# Substitutions in a minibinder against an Entamoeba TLDc domain-containing protein

The surface that the binder covers on this TLDc domain-containing protein from Entamoeba combines an exposed strand, neighbouring hydrophobic side chains and a short, acidic helix. All structures and binding outcomes described here are computed predictions rather than measurements.

Target sequence: MGKVHSFPLRKDPFSQLLQWSELTTSQLVFDSDTDGEDQDRFLQCILKKENLYVIVIDEFDTIFGIYLHYPLMSPFKYPRDPQHFIFSMKKKNKQEFIRFLPKQTSLNKSLKGVNNNKNCLFICGDDSVCIWNSRYKKSYIWEPMRVYEMKENKEINGTEYPNLHNLFSIQRIIVIQMK

Starting binder, 75 residues: MSRARYRVTRRVSETENYTVTTTTYTNLDTGEEDTLRLLQLTAAGRERRRRFRRERGLDPDADDDVIFLFSRRRR

Predicted complex (target, then binder):
């Protein structure tokens, strides 16, 4: 049996995203650096699209997010999504790829916008993750183990702010559609 | 077959906000294609990023971050 020579591709976090989704093609659908952080723009870019990675980079260069298998058909209502999960890709100085599956009681708690609060871009996991427009500064992660199979908050972003309850500002949001 | 042979092709295209460099690696033995797209901001994209980052109190001239999109197509 011959040896398959792997040519040097730059290793990047998106290889793991291909593997977790079991899909092979990626496309950029949103980038807060070029689209801004308005809730309406964000929701407009992601509505009715399946197989989305919503990737958050915070002010500490921590990288985490949520995978949505089923599309968000209404901006303010959770879809039922048995295949969604949250994940971490980088905590502080360490690249580490971990995903956390939703509890069976939480399959309808993936991601939605918030109807009467345009300063919140979206919430995940029954508001255990709340991502605010950076003009209001602080997003948070609070008790995601209520929704996801995991032990503690810091498994998502590695925060060392016990007195701040995992508060952080967003550096960039990127949404990738898989196909 | 005891060795893999690859064809490497590269194309550059441009959108309003990104210059896209697409590199495709084709395994000549299997027909499998790996495509890497490197998205770099255009001048217009950098101006948008600068404006949005200023609004957020972030460094508008921070290091260029590039986006890599990887695709694999099997035959």
């Amino acid at each position: 049996m011959g040896k398959v020579h792997s040519f040097p591709l730059r290793k990047d976090p998106f290889s793991q995203l291909l593997q977790w989704s079991e899909l092979t093609t990626s496309q950029l659908v949103f980038d807060s650096d070029t689209d801004g952080e308005d809730q309406d723009r964000f929701l407009q870019c992601i509505l009715k699209k399946e197989n989305l990675y919503v990737i958050v980079i915070d002010e500490f260069d921590t990288i985490f997010g949520i995978y949505l298998h089923y599309p968000l058909m209404s901006p303010f209502k959770y879809p039922r999504d048995p295949q969604h999960f949250i994940f971490s890709m980088k905590k502080k100085n360490k690249q580490e790829f971990i995903r956390f599956l939703p509890k069976q009681t939480s399959l309808n708690k993936s991601l939605k916008g918030v109807n009467n609060n345009k300063n919140c871009l979206f919430i995940c996991g029954d508001d255990s993750v709340c991502i605010w427009n950076s003009r209001y500064k602080k997003s948070y992660i609070w008790e995601p183990m209520r929704v996801y199979e995991m032990k503690e908050n810091k498994e998502i972003n590695g925060t060392e702010y016990p007195n701040l309850h995992n508060l952080f500002s967003i550096q960039r949001i990127i949404v990738i559609q898989m196909k | 077959m005891s060795r893999a042979r690859y064809r490497v092709t590269r194309r550059v295209s441009e959108t309003e906000n990104y210059t896209v460099t697409t590199t495709t690696y084709t395994n000549l033995d299997t027909g499998e294609e790996d495509t890497l797209r490197l998205l770099q901001l255009t001048a217009a994209g950098r101006e948008r990023r600068r404006r949005f980052r200023r609004e957020r109190g972030l460094d508008p001239d921070a290091d260029d971050d590039v986006i890599f999109l990887f695709s694999r197509r099997r035959r």

In the starting model, the binder's fourth strand runs along target residues Thr24 to Leu28, with side chains reaching the target's Phe14, Leu18, Ile174 and Ile176. The binder's helix lies against the acidic stretch from Asp33 to Glu37 of the target. Each step alters the running best, initially the starting design, and is compared with it.

## 1. Position 37

Leucine in place of Arg37, in the binder's third strand, is expected to hurt binding greatly. The arginine donates a hydrogen bond to the backbone of target Ser26, which leucine's hydrocarbon side chain cannot do. The variant cannot be placed on the target with confidence, so that bond may be an important anchor. Arg37 stays.

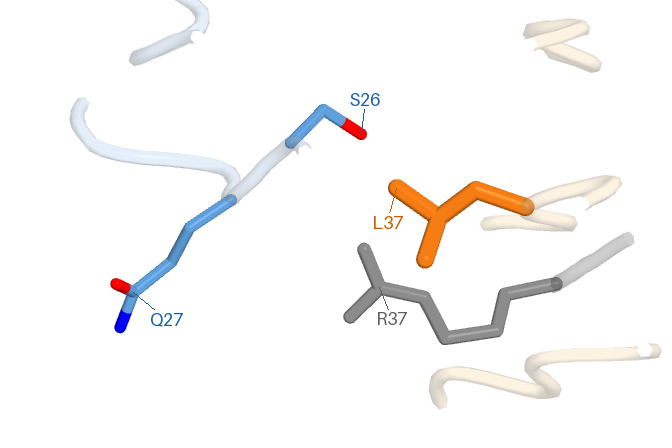
Leucine in place of Arg37 near target Ser26 and Gln27, with the old side chain gray, the new one orange and target residues blue. Each close-up shows one of several predicted models, with close polar atoms joined by dashes; a bond that most other predictions lack is treated as absent in the text.

## 2. Position 52

Arginine in place of Phe52, in the binder's helix, is expected to make little difference. Phenylalanine rests against target Thr34, Asp35 and Gly36. Arginine keeps these contacts, adds Asp33 and hydrogen-bonds to the Thr34 backbone. Binder Arg48 and Arg49 lose their hydrogen bonds to the same stretch, however, so gains and losses may cancel. The substitution is not kept.

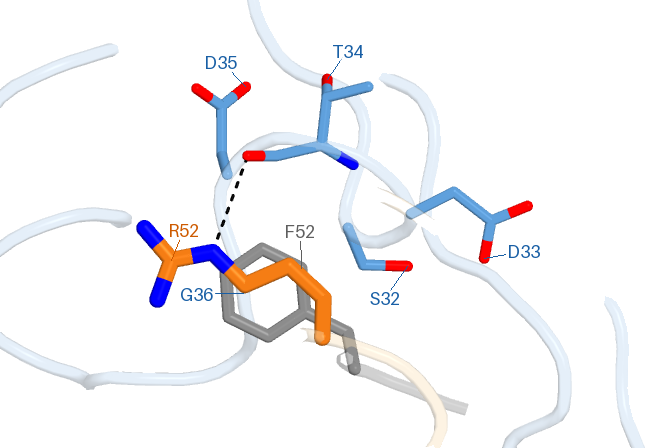
Arginine in place of Phe52, with target residues Ser32 to Gly36.

## 3. Position 69

Phenylalanine in place of Leu69, in the binder's fourth strand, is expected to hurt. Leucine nestles against target Gln27 and Ile176, whereas the ring touches Phe14, Ser26, Leu28 and Ile176. Its neighbours lose out: binder Ile67 leaves target Ile174, and binder Phe68 leaves target Phe14. The bulkier side chain probably disturbs the fit of the strand, and leucine is retained.

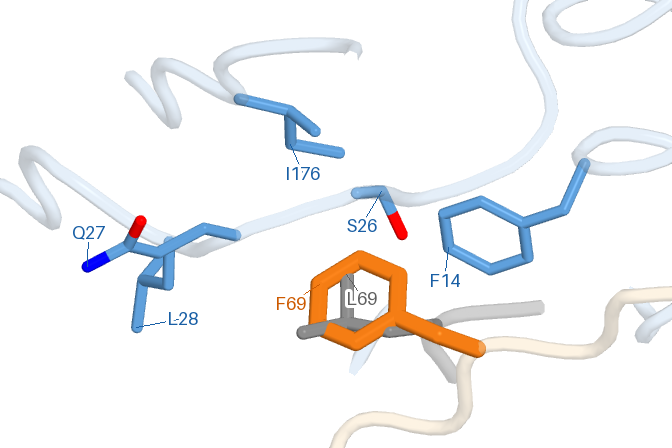
Phenylalanine in place of Leu69, among target Phe14, Ser26, Gln27, Leu28 and Ile176.

## 4. Position 70

With tyrosine in place of the binder's Phe70, predicted binding is essentially unchanged. Both residues touch target Leu18 and form a backbone hydrogen bond with Ser26, and tyrosine also reaches Ser15. This fourth-strand site seems to accommodate the extra hydroxyl without profiting from it, so the starting design remains the running best.

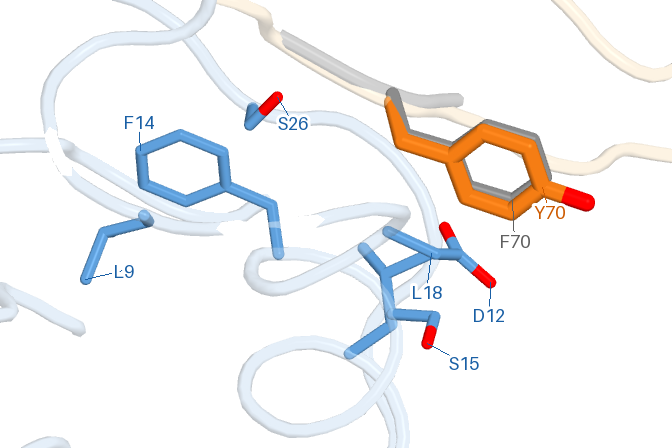
Tyrosine in place of Phe70, with target residues including Phe14, Ser15, Leu18 and Ser26.

## 5. Positions 34 and 64

Glutamate in place of Asp34, together with serine in place of Asp64, is expected to help. In the binder's third strand, Asp34 only grazes target Phe7 and Leu9, and Glu34 has no lasting contact. In a binder loop, Asp64 has no stable partner, whereas Ser64 hydrogen-bonds to target Asp33. Removing a negative charge near that aspartate could be favorable, but the two effects cannot be separated. Both substitutions enter the running best.

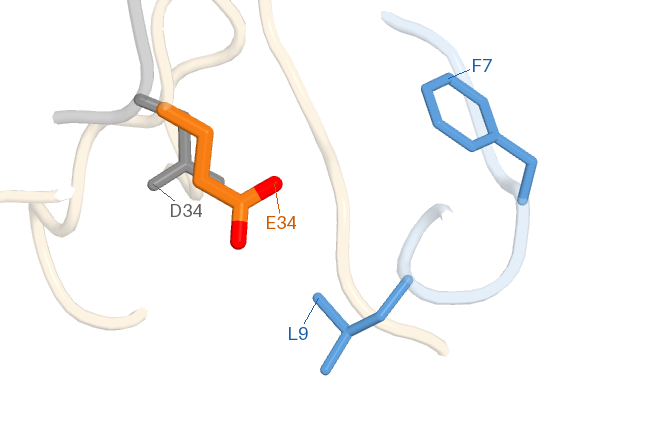
Glutamate in place of Asp34, near target Phe7 and Leu9.

## 6. Positions 68 and 69

Alanine in place of Phe68 and phenylalanine in place of Leu69 are together expected to hurt badly. The original binder residues cover target Phe14 and target Ser26, Gln27 and Ile176, respectively. Neither replacement holds a steady contact, and the binder adopts a different pose. Phe69 was already unfavorable alone, and shrinking its neighbour may compound the problem. The pair is discarded.

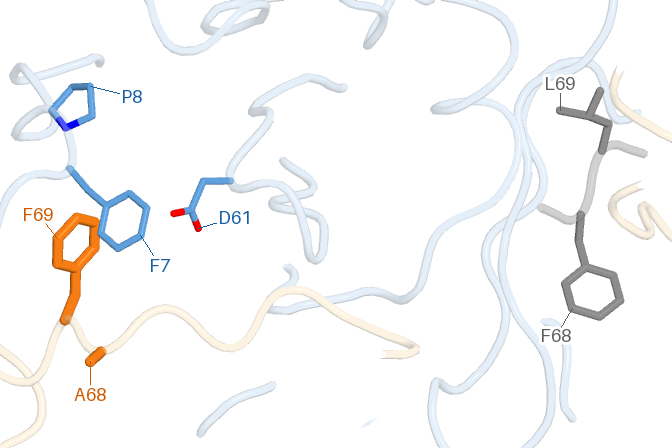
Alanine in place of Phe68 and phenylalanine in place of Leu69, with the two binders superposed and target Phe7, Pro8 and Asp61 drawn.

## 7. Position 68

Lysine in place of the binder's Phe68 is expected to help. The ring's contact with target Phe14 gives way to a salt bridge with Asp12, in a nearby target loop. Binder Glu34 also gains a salt bridge with target Arg10, and binder Leu36 meets target Leu9. A long, positively charged side chain appears to suit this border between hydrophobic and acidic surface. Lys68 is carried forward.

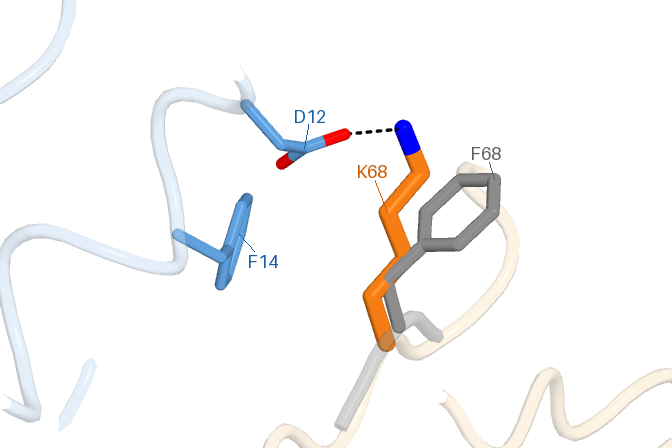
Lysine in place of Phe68, beside target Asp12 and Phe14.

## 8. Position 52

Arginine in place of Phe52, now in the binder carrying Glu34, Ser64 and Lys68, is expected neither to help nor to hurt appreciably. As in step 2, it adds contact with target Asp33 and a hydrogen bond to the Thr34 backbone, while binder Arg48 loses its own bond to that backbone. One donor seems simply to replace another, and the running best is unchanged.

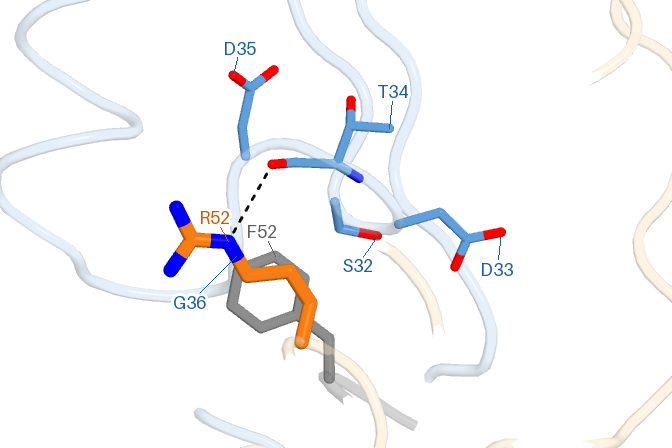
Arginine in place of Phe52, alongside target Ser32, Asp33, Thr34, Asp35 and Gly36.

## 9. Position 17

Serine in place of Asn17, in a binder loop, leaves expected binding about where it was. Either side chain touches target Thr34, which suggests that the contact does not depend on asparagine's amide. Asn17 is kept.

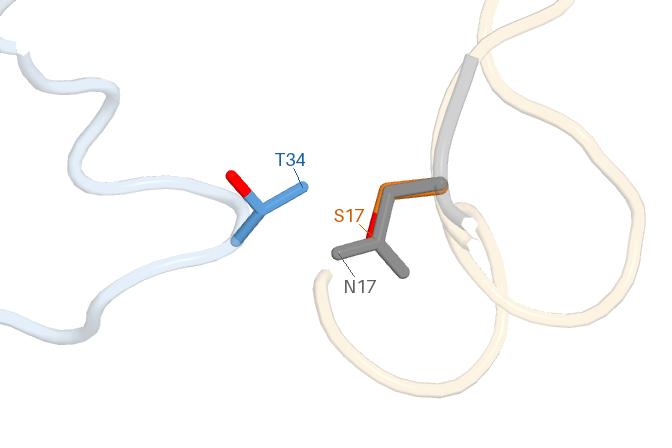
Serine in place of Asn17, next to target Thr34.

## 10. Position 69

Tyrosine in place of the binder's Leu69 is expected to hurt considerably. Leucine here contacts target Ser26, Gln27, Leu28 and Ile176, but tyrosine keeps only Ser26 and adds Phe14. The bond from binder Arg37 to the target's Ser26 backbone disappears, as does the salt bridge from binder Glu34 to target Arg10. As with phenylalanine, the ring seems a poor match for the space leucine fills. The variant is dropped.

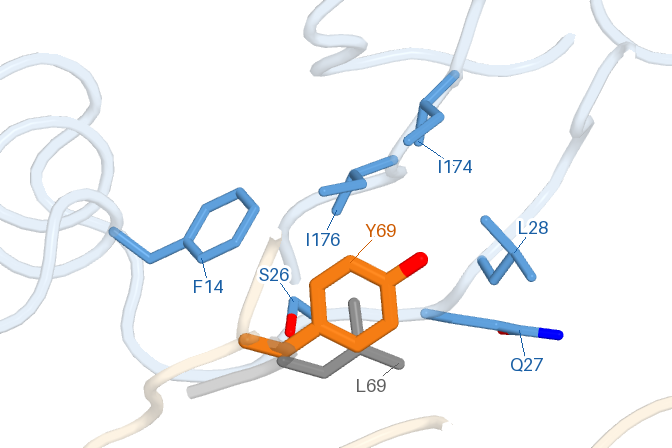
Tyrosine in place of Leu69, with target Phe14, Ser26 to Leu28, Ile174 and Ile176.

## 11. Positions 18 and 69

Combining asparagine in place of Tyr18 with threonine in place of Leu69 is expected to hurt severely. Tyr18, in the binder's second strand, lies against target Leu28, Asp31 and Thr34 and hydrogen-bonds to the latter two. Both replacements are smaller and more polar, so each probably gives up packing around target Leu28. No reliable binding arrangement emerges, and the loss cannot be assigned to either substitution. Neither is kept.

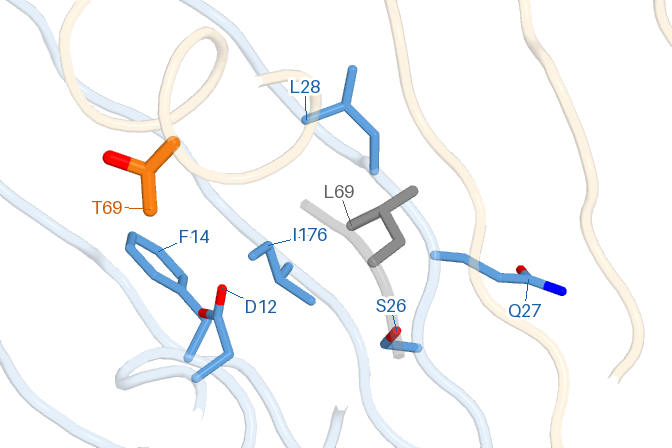
Threonine in place of Leu69, with the variant superposed on the running best and target residues including Ser26, Gln27, Leu28 and Ile176 drawn.

## 12. Positions 63 and 68

Methionine in place of Asp63 and histidine in place of Lys68 are jointly expected to hurt a great deal. In the binder's loop, Met63 reaches target Gln171, where aspartate had no steady contact. His68 only brushes target Asp12 and Phe14, and the salt bridge is gone. Histidine is shorter and mostly uncharged, which could explain the decline, although binder Ser64 and Asp65 also lose hydrogen bonds and methionine may share the blame. The running best stands.

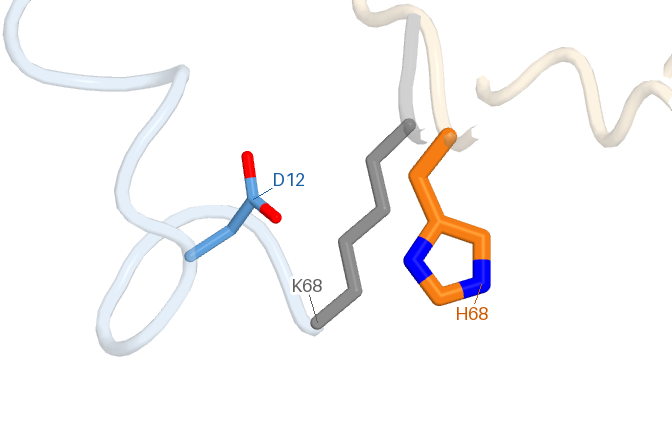
Histidine in place of Lys68, near target Asp12.

## 13. Positions 53 and 55

Tyrosine in place of Arg53, with aspartate in place of Glu55, is expected to hurt greatly. From the binder's helix, Arg53 forms a salt bridge with target Asp33 and a hydrogen bond to the Gln171 backbone, while Glu55 only skims target Arg135. The variant binds in another pose, with Tyr53 against target Phe60 and Asp55 disengaged. Losing arginine's polar links is a plausible cause, though it is not tested alone. Both substitutions are set aside.

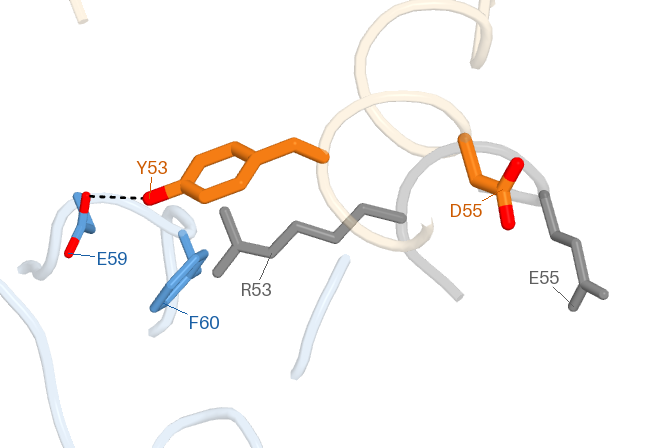
Tyrosine in place of Arg53 and aspartate in place of Glu55, with the two binders superposed and target Glu59 and Phe60 drawn.

## 14. Position 34

Glutamine in place of the binder's Glu34 is expected to hurt markedly. Glutamate touches target Phe7 and pairs with Arg10, whereas glutamine holds no persistent contact. New contacts between the binder's first strand and the target's N-terminal residues do not compensate. Because the side chains are nearly the same size, the negative charge is probably what matters. Glu34 stays.

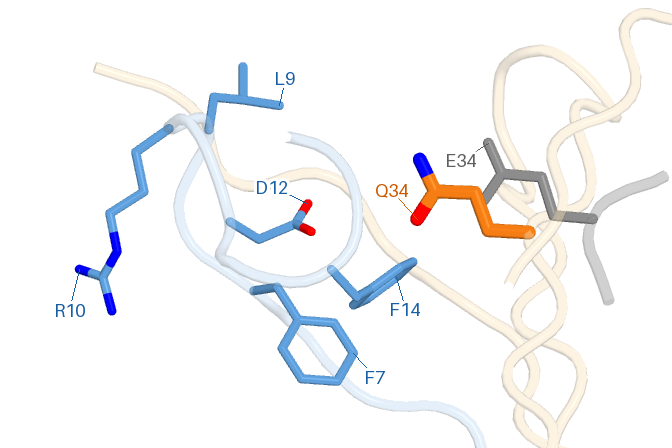
Glutamine in place of Glu34, with target residues including Phe7, Leu9 and Arg10.

## 15. Positions 34 and 69

Glutamine in place of Glu34, this time with serine in place of Leu69, is expected to hurt severely. The pair removes both the binder's charged partner for target Arg10 and its hydrophobic cover for target Leu28 and Ile176, and the predicted placement becomes unreliable. Gln34 is very unfavorable by itself, so serine's share is unknown. Neither is adopted.

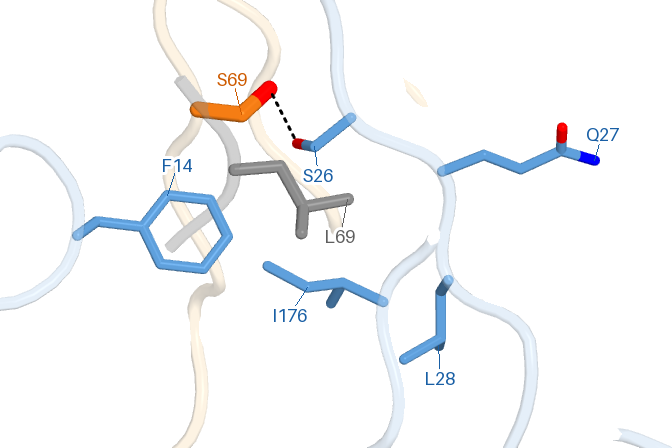
Serine in place of Leu69, among target Phe14, Ser26, Gln27, Leu28 and Ile176.

## 16. Position 52

Asparagine in place of the binder's Phe52 is expected to help. It gives up the ring's contacts with target Thr34 and Asp35, still touches Gly36 and hydrogen-bonds to the Asp33 backbone. Binder Arg53 gains a hydrogen bond to target Gln171 but loses its salt bridge with Asp33, and binder Arg48 and Ser64 also lose hydrogen bonds. These exchanges do not fully explain the gain, although a compact amide may fit this backbone better than phenylalanine or arginine. Asn52 joins the running best.

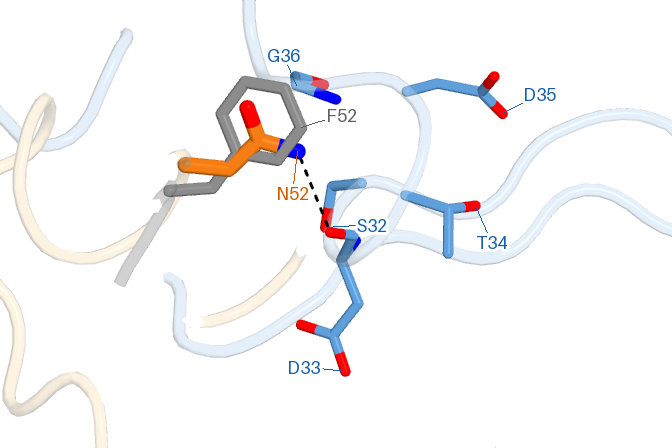
Asparagine in place of Phe52, with target residues Ser32 to Gly36.

## The final design and what the target favors

The best design overall carries Glu34, Asn52, Ser64 and Lys68. It is predicted to bind far better than the starting design, with a confidently modelled interface.

Final binder: MSRARYRVTRRVSETENYTVTTTTYTNLDTGEEETLRLLQLTAAGRERRRRNRRERGLDPDADSDVIKLFSRRRR

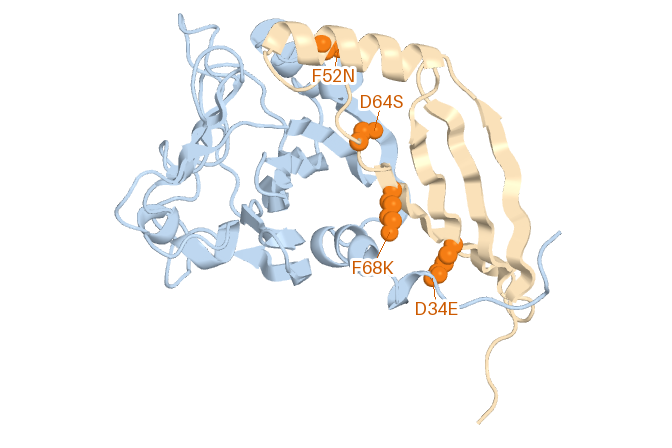
The final complex, with the target pale blue, the binder pale orange and side chains that differ from the start as orange spheres.

The predictions favor a binder strand that pairs with target Thr24 and Ser26, supported by Arg37's hydrogen bond to the target's Ser26 backbone. Along that strand, binder Ile67 and Leu69 cover the surface around target Leu28, Ile174 and Ile176, and either phenylalanine or tyrosine serves at position 70. Binder Tyr18 bridges target Leu28 and Asp31.

Around this core, the predictions favor complementary charges and compact polar groups. Binder position 68 suits lysine, facing target Asp12. Position 34 suits glutamate over glutamine, although its link to target Arg10 is not seen in every model. Position 52 suits asparagine, while arginine brings no benefit there. Ser64 is supported only in combination with Glu34.

The clearest changes to avoid in the binder are aromatic rings at position 69, leucine at 37 and glutamine at 34. Small polar residues at 69, histidine at 68 and replacement of Tyr18 or Arg53 also warrant caution, though they are predicted to hurt only in combinations that leave their individual effects unresolved.